# Mutating a nanobody against a Natronolimnobius DUF7344 protein

The target was a DUF7344 domain-containing protein from Natronolimnobius.

Target sequence: MNRTDTVHILASADRQIVLDELLVRNEELAVETLSEIVAARRHKLSPESVTETMVKQAQIRLVHEHLPTLADAGIINVSWSTQTITLCDGENTTRLLETAAELDNWPPADLQEPSRRKH

Starting nanobody, numbered sequentially along the chain: QVQLQESGGGVVGPGGSLRLACAFSGRISDNLLVAWFRQTPGEERDFVAAITGDGEVTSYGDFVEGRFTITRDNAKNTVNLQMNFLKPEDTADYYCAAIDERKLGPDYDYWGQGTQVTVSS

All structures and outcomes described here were predicted computationally, and none has been tested at the bench.

## 1. p.Gly105Ala

The first mutant, p.Gly105Ala in CDR3, was predicted to leave binding essentially unchanged. Gly105 had only grazed the target's Val63, His64 and Trp80, and alanine just brushed the first two. The extra methyl apparently fitted without burying much surface, and the starting nanobody remained the template.

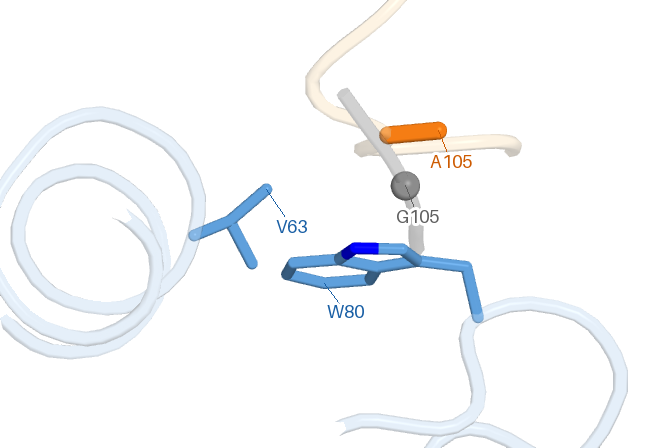
The p.Gly105Ala site with target Val63 and Trp80, the old residue in gray, the new in orange and the target's in blue. In every panel, a dashed line is a polar contact in that particular model; the text goes by what most predictions agree on, which may be fewer bonds.

## 2. p.Val57Phe

In CDR2, p.Val57Phe was expected to reduce affinity sharply. Valine had rested against Thr53, Lys56 and Gln57 on a target helix, whereas the mutant could not be placed on the target reliably. A rigid ring may have been too bulky so close to the helix, though there were no trustworthy new contacts to confirm that. Valine stayed.

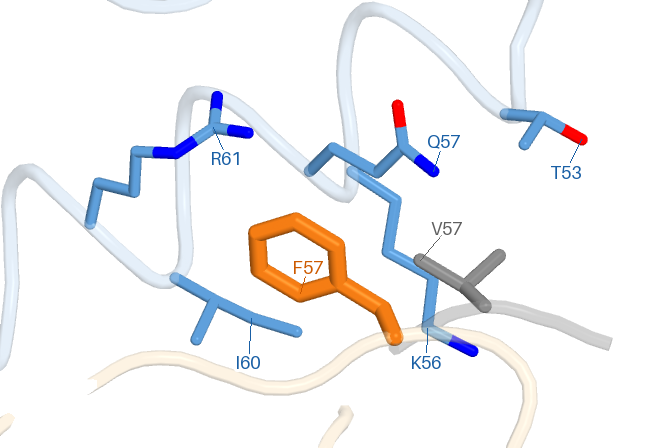
The p.Val57Phe site with target Thr53, Lys56, Gln57, Ile60 and Arg61.

## 3. p.Leu104Ile and p.Asp107Tyr

Together, the CDR3 mutations p.Leu104Ile and p.Asp107Tyr were predicted to improve binding. Isoleucine kept leucine's packing against target Gln59 and Gln83 and the backbone hydrogen bond to Gln83, and it also reached Val31 and Glu32. Asp107 had lacked a consistent partner, while tyrosine lay against target Trp80. Between them, the binder's Pro106 picked up target Val63.

Broader nonpolar contact along the loop was a plausible cause, although the two contributions could not be separated. This mutant became the template.

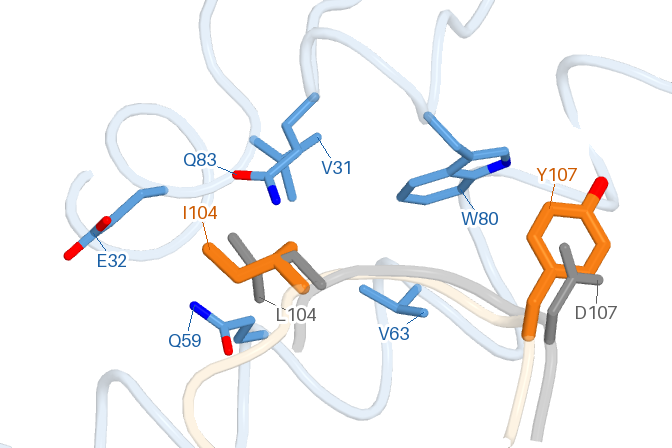
The p.Leu104Ile and p.Asp107Tyr sites with target Val31, Glu32, Gln59, Val63, Trp80 and Gln83.

## 4. p.Ser59Ala and p.Gly105Thr

Combining p.Ser59Ala in CDR2 with p.Gly105Thr in CDR3 was expected to enhance affinity. Alanine sat against target Ile60 just as serine had. Threonine skimmed target Val63 and Trp80, without glycine's faint contact with His64. Elsewhere, target Arg61 lost a backbone hydrogen bond with binder Tyr60 and a salt bridge with binder Asp62.

These contacts did not explain the gain, though removing a hydroxyl beside the hydrophobic Ile60 could have helped. Both mutations were carried forward.

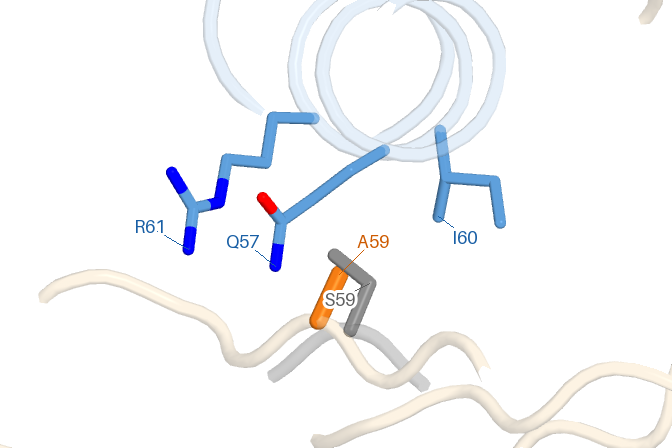
The p.Ser59Ala site with target Gln57, Ile60 and Arg61.

## 5. p.Ala59Ser and p.Ile104Met

The reversion p.Ala59Ser, paired with p.Ile104Met, was predicted to weaken binding. Serine still met target Ile60, and methionine kept isoleucine's target partners Val31, Gln59 and Gln83, adding a backbone hydrogen bond to the last. Several other contacts were traded: binder Phe37 left target His64, for instance, while binder Phe47 gained target Glu65.

The returning hydroxyl or the cost of ordering a flexible methionine might have been responsible. The template kept Ala59 and Ile104.

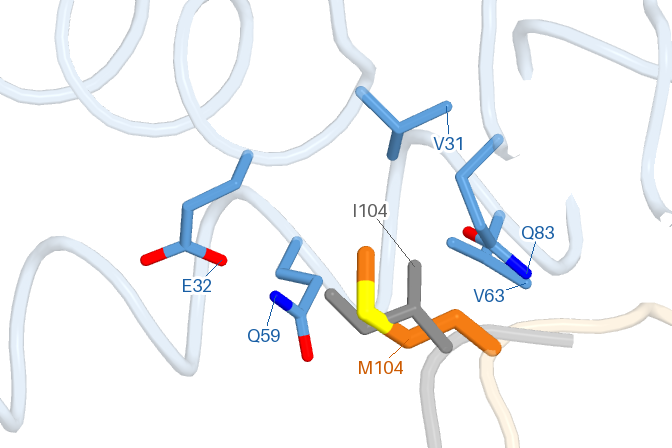
The p.Ile104Met site with target Val31, Glu32, Gln59, Val63 and Gln83.

## 6. p.Ala59Phe and p.Glu101Trp

Two aromatic substitutions, p.Ala59Phe in CDR2 and p.Glu101Trp in CDR3, were predicted to impair binding. Phenylalanine touched target Arg61 as well as Ile60. Tryptophan leaned on target Lys56 and Gln59, but Glu101's backbone hydrogen bond to Lys56 disappeared, as did the packing of binder Thr52 against that lysine.

The rings found new surface, perhaps at the expense of the fit around Lys56. Neither was kept.

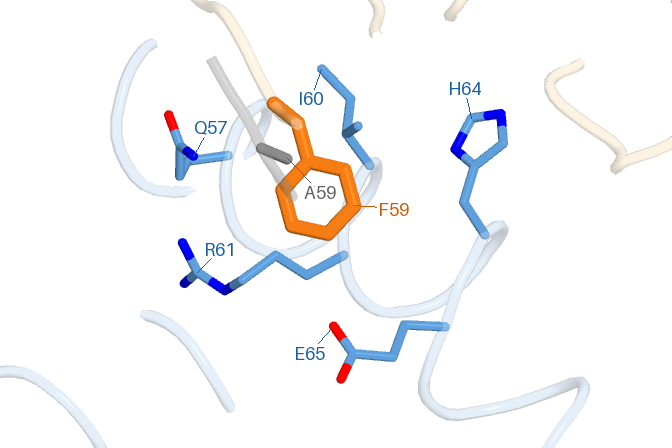
The p.Ala59Phe site with target Gln57, Ile60, Arg61, His64 and Glu65.

## 7. p.Leu33Ile and p.Tyr107Trp

Introducing p.Leu33Ile in CDR1 alongside p.Tyr107Trp in CDR3 was expected to reduce affinity. Leu33 had been only loosely in touch with target Ile60 and His64, and isoleucine settled more firmly on Ile60. Tryptophan met target Trp80 as tyrosine had. Binder Tyr60 and Asp62 regained their polar links to target Arg61, while binder Phe37 came off target His64.

That last loss may have mattered, but the contacts offered no clear explanation. The template was unchanged.

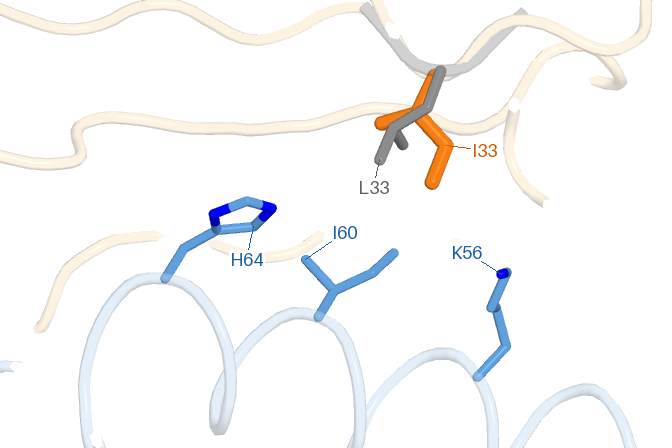
The p.Leu33Ile site with target Lys56, Ile60 and His64.

## 8. p.Tyr108Met

On its own, p.Tyr108Met in CDR3 was predicted to strengthen binding. Tyrosine had both packed against target His64 and hydrogen bonded to it, yet methionine hardly reached it. Meanwhile binder Leu33 gained packing with target Ile60, and binder Phe47 with target Glu65. The binder's Asp62 exchanged its salt bridge to target Arg15 and its packing against Glu65 for a hydrogen bond to Ser12.

Since direct contact decreased, the benefit was probably indirect, with removal of the ring perhaps letting the neighboring surface seat better. Met108 joined the template.

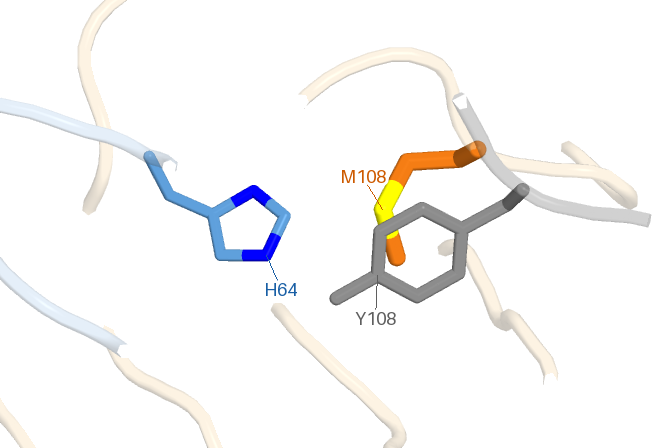
The p.Tyr108Met site with target His64.

## 9. p.Val57Tyr

The CDR2 mutation p.Val57Tyr was predicted to impair binding. Tyrosine held on to target Thr53 and Lys56 but lost valine's contact with Gln57. Binder Phe47 also parted from target Ile60, and binder Thr52 from target Lys56. Taken with the phenylalanine mutant, this suggested that a ring here kept the surrounding residues from lying close to the helix. Valine was retained.

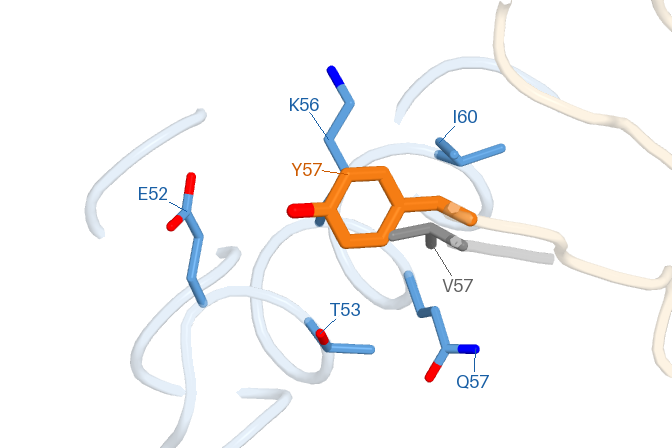
The p.Val57Tyr site with target Glu52, Thr53, Lys56, Gln57 and Ile60.

## 10. p.Val57Ser and p.Ile104Glu

With p.Val57Ser and p.Ile104Glu, affinity was expected to be greatly reduced. Where the aliphatic residues had packed, serine merely grazed target Thr53 and Gln57, and glutamate scarcely reached Lys56 and Gln59. The nanobody shifted, making new framework contacts but losing Phe47's packing against target His64 and Thr58's backbone hydrogen bond to target Gln57. Binder Asp46 also ended up near the like-charged target Glu65.

Making both positions polar probably removed packing that had held the loops in place. The mutant was set aside.

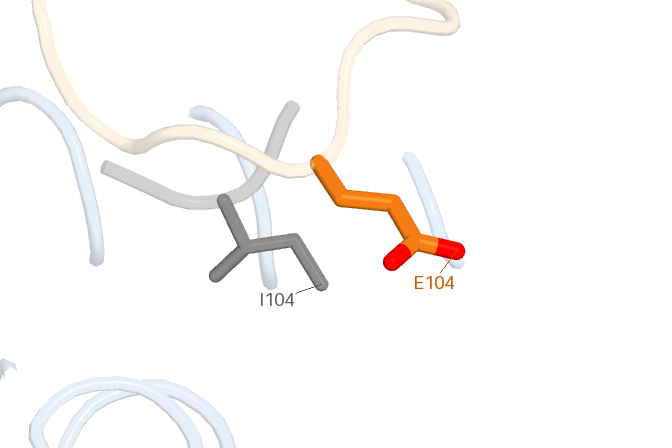
The p.Ile104Glu site with the old binder laid onto the new pose and no target residue near enough to draw.

## 11. p.Thr105Val and p.Tyr107Trp

Predicted binding hardly moved with p.Thr105Val and p.Tyr107Trp. Valine, like threonine, made only glancing contact with target Val63, His64 and Trp80. Tryptophan gave up tyrosine's packing against Trp80 and just brushed His64. Binder Pro106 gained a backbone hydrogen bond to that histidine, while binder Ile104 lost target Val31.

These changes either offset each other or counted for little, and the template stood.

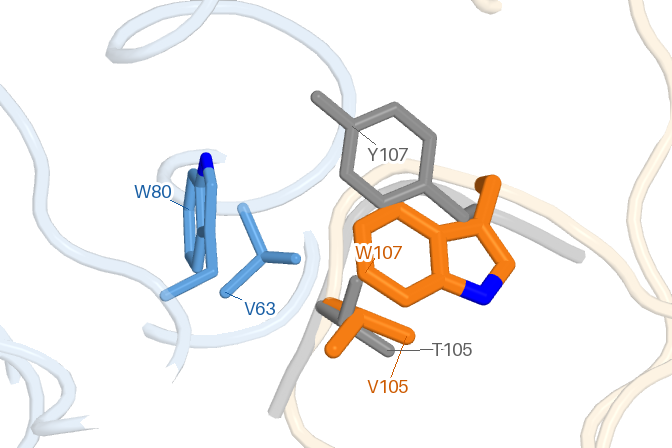
The p.Thr105Val and p.Tyr107Trp sites with target Val63 and Trp80.

## 12. p.Ala59Trp and p.Pro106Asp

The pair p.Ala59Trp and p.Pro106Asp was predicted to weaken binding severely. In the template, Ala59 lay against target Ile60 and Arg61, and Pro106 against target Val63 and Trp80. No dependable complex emerged for the mutant.

Tryptophan may have overfilled the space beside the helix, and aspartate would have replaced a loop-stiffening ring with a charge facing nonpolar surface. Either could have sufficed, and neither was adopted.

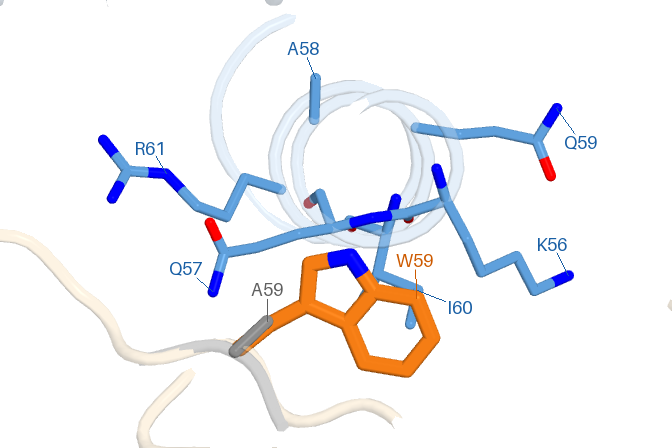
The p.Ala59Trp site, with the mutant laid onto the template's pose, beside target Lys56 through Arg61.

## 13. p.Leu33Trp and p.Ile104Gln

Mutating CDR1 and CDR3 through p.Leu33Trp and p.Ile104Gln was expected to reduce affinity substantially. Tryptophan kept leucine's contact with target Ile60 and extended to Lys56, which lost its backbone hydrogen bond with binder Glu101. Glutamine formed a hydrogen bond to target Gln59 and a backbone one to Gln83, in place of isoleucine's packing against those residues and Val31.

Hydrogen bonds must compete with water and may have been a poor exchange for that packing, though tryptophan's bulk could also have been to blame. The template stayed as it was.

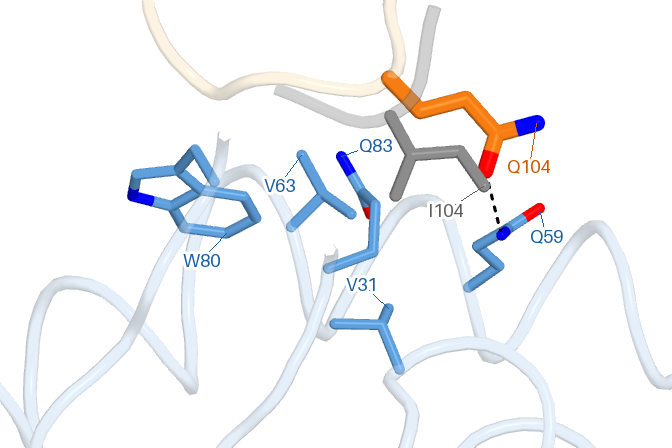
The p.Ile104Gln site with target Val31, Gln59, Val63, Trp80 and Gln83.

## 14. p.Ile104Val

The single mutation p.Ile104Val was predicted to have little effect on binding. Although one carbon smaller, valine reached the same target residues, Val31, Gln59 and Gln83. A beta-branched hydrophobic side chain of either size seemed to serve, and the template continued with isoleucine.

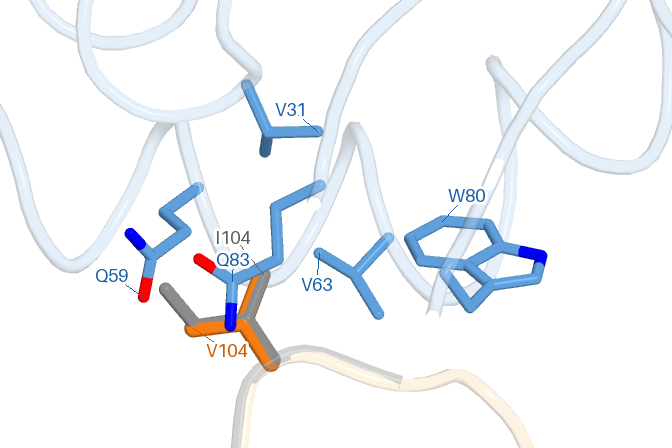
The p.Ile104Val site with target Val31, Gln59, Val63, Trp80 and Gln83.

## 15. p.Thr58Ile and p.Glu101Gln

After p.Thr58Ile in CDR2 and p.Glu101Gln in CDR3, expected affinity was about level with the template's. Both backbone hydrogen bonds survived, from binder position 58 to target Gln57 and from position 101 to target Lys56. Main-chain interactions can tolerate different side chains, and Glu101's charge appeared dispensable despite the nearby lysine. The mutations were not carried forward.

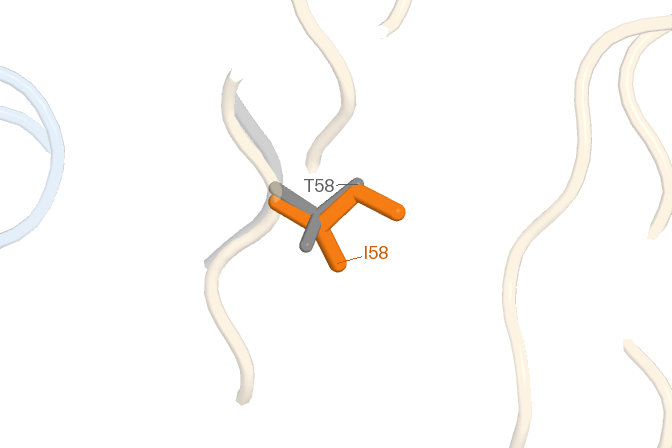
The p.Thr58Ile site, with no target residue close enough to show.

## 16. p.Thr58Ser and p.Tyr107Glu

A mutant carrying p.Thr58Ser and p.Tyr107Glu was predicted to bind much like the template. Serine preserved the backbone hydrogen bond to target Gln57. Glutamate lost tyrosine's contact with target Trp80 and found no lasting replacement, which suggested that the ring at 107 contributed little in this background. The template was left alone.

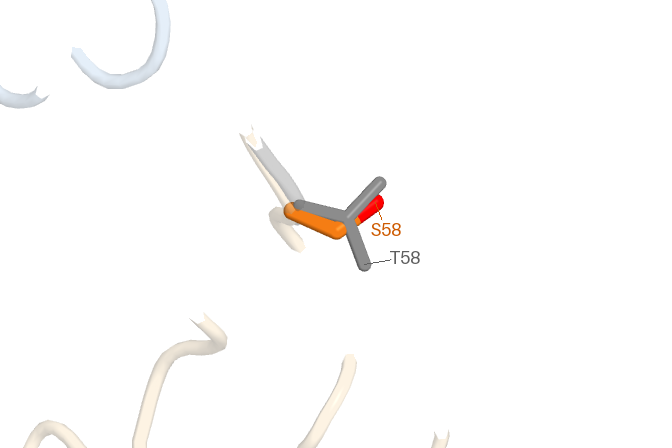
The p.Thr58Ser site, with no target residue within drawing range.

## 17. p.Ala59Pro and p.Ile104Leu

Pairing p.Ala59Pro with the reversion p.Ile104Leu was predicted to impair binding markedly. Proline kept target Arg61 but lost Ile60, and leucine touched target Glu32 instead of Val31 while retaining Gln59 and Gln83. Binder Phe47 also lost target Ile60, and binder Val57 lost target Thr53. New salt bridges from binder Asp54 and Glu101 to target Lys56 evidently did not compensate.

Proline restricts the backbone and lacks an amide hydrogen, so it may have distorted this end of CDR2, but leucine's share could not be separated. Both were dropped.

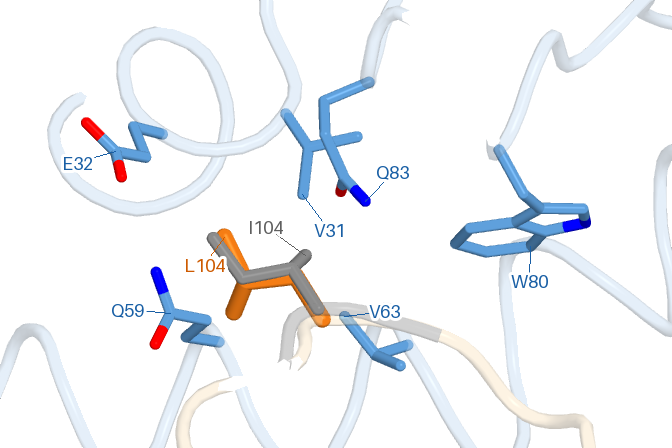
The p.Ile104Leu site with target Val31, Glu32, Gln59, Val63, Trp80 and Gln83.

## 18. p.Val57Gln and p.Glu101Met

The combination of p.Val57Gln and p.Glu101Met was predicted to weaken binding. The new glutamine packed against target Thr53 and Lys56 but, unlike valine, missed the target's own Gln57. Methionine maintained the backbone hydrogen bond to target Lys56, while binder Thr52 lost contact with that lysine.

The same losses had appeared with p.Val57Tyr, which pointed toward position 57 without proving it. The template was retained.

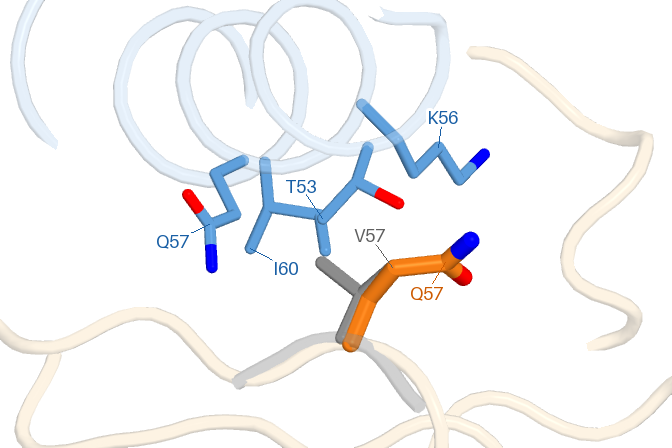
The p.Val57Gln site with target Thr53, Lys56, Gln57 and Ile60.

## The resulting design and what the target favors

The best design was the eighth mutant, carrying p.Ser59Ala, p.Leu104Ile, p.Gly105Thr, p.Asp107Tyr and p.Tyr108Met. Together these were expected to enhance affinity greatly over the starting nanobody, and the interface was modelled with confidence.

Final sequence: QVQLQESGGGVVGPGGSLRLACAFSGRISDNLLVAWFRQTPGEERDFVAAITGDGEVTAYGDFVEGRFTITRDNAKNTVNLQMNFLKPEDTADYYCAAIDERKITPYMDYWGQGTQVTVSS

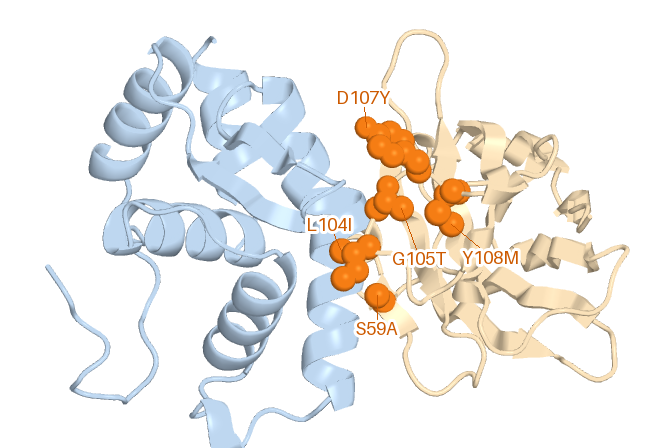
The whole final complex, with the target in pale blue, the binder in pale orange and the side chains that differ from the start as orange spheres.

The predictions favored a binder lying close along the target's helical surface from Thr53 to Glu65. Binder Leu33, Phe47 and Ala59 gathered around target Ile60, the framework's Phe37 and Phe47 covered target His64, and binder Thr52 met target Lys56. In CDR3, Ile104 reached target Val31, Gln59 and Gln83, while Pro106 lay against target Val63 and Trp80.

Compact nonpolar side chains fared best: valine at binder position 57, alanine at 59, and isoleucine or valine at 104, with proline retained at 106. Positions 58 and 101 made backbone hydrogen bonds and accepted modest substitutions, and 105 and 107 were fairly permissive. At 108, methionine was preferred to tyrosine despite making less contact.

The predictions argued most directly against aromatic rings at 57. On the less certain evidence of paired mutations, they also disfavored polar residues at 57 or 104, rings or proline at 59, tryptophan at 33 or 101, and aspartate at 106. Preserving close packing generally did more for predicted affinity than adding bulk, hydrogen bonds or salt bridges.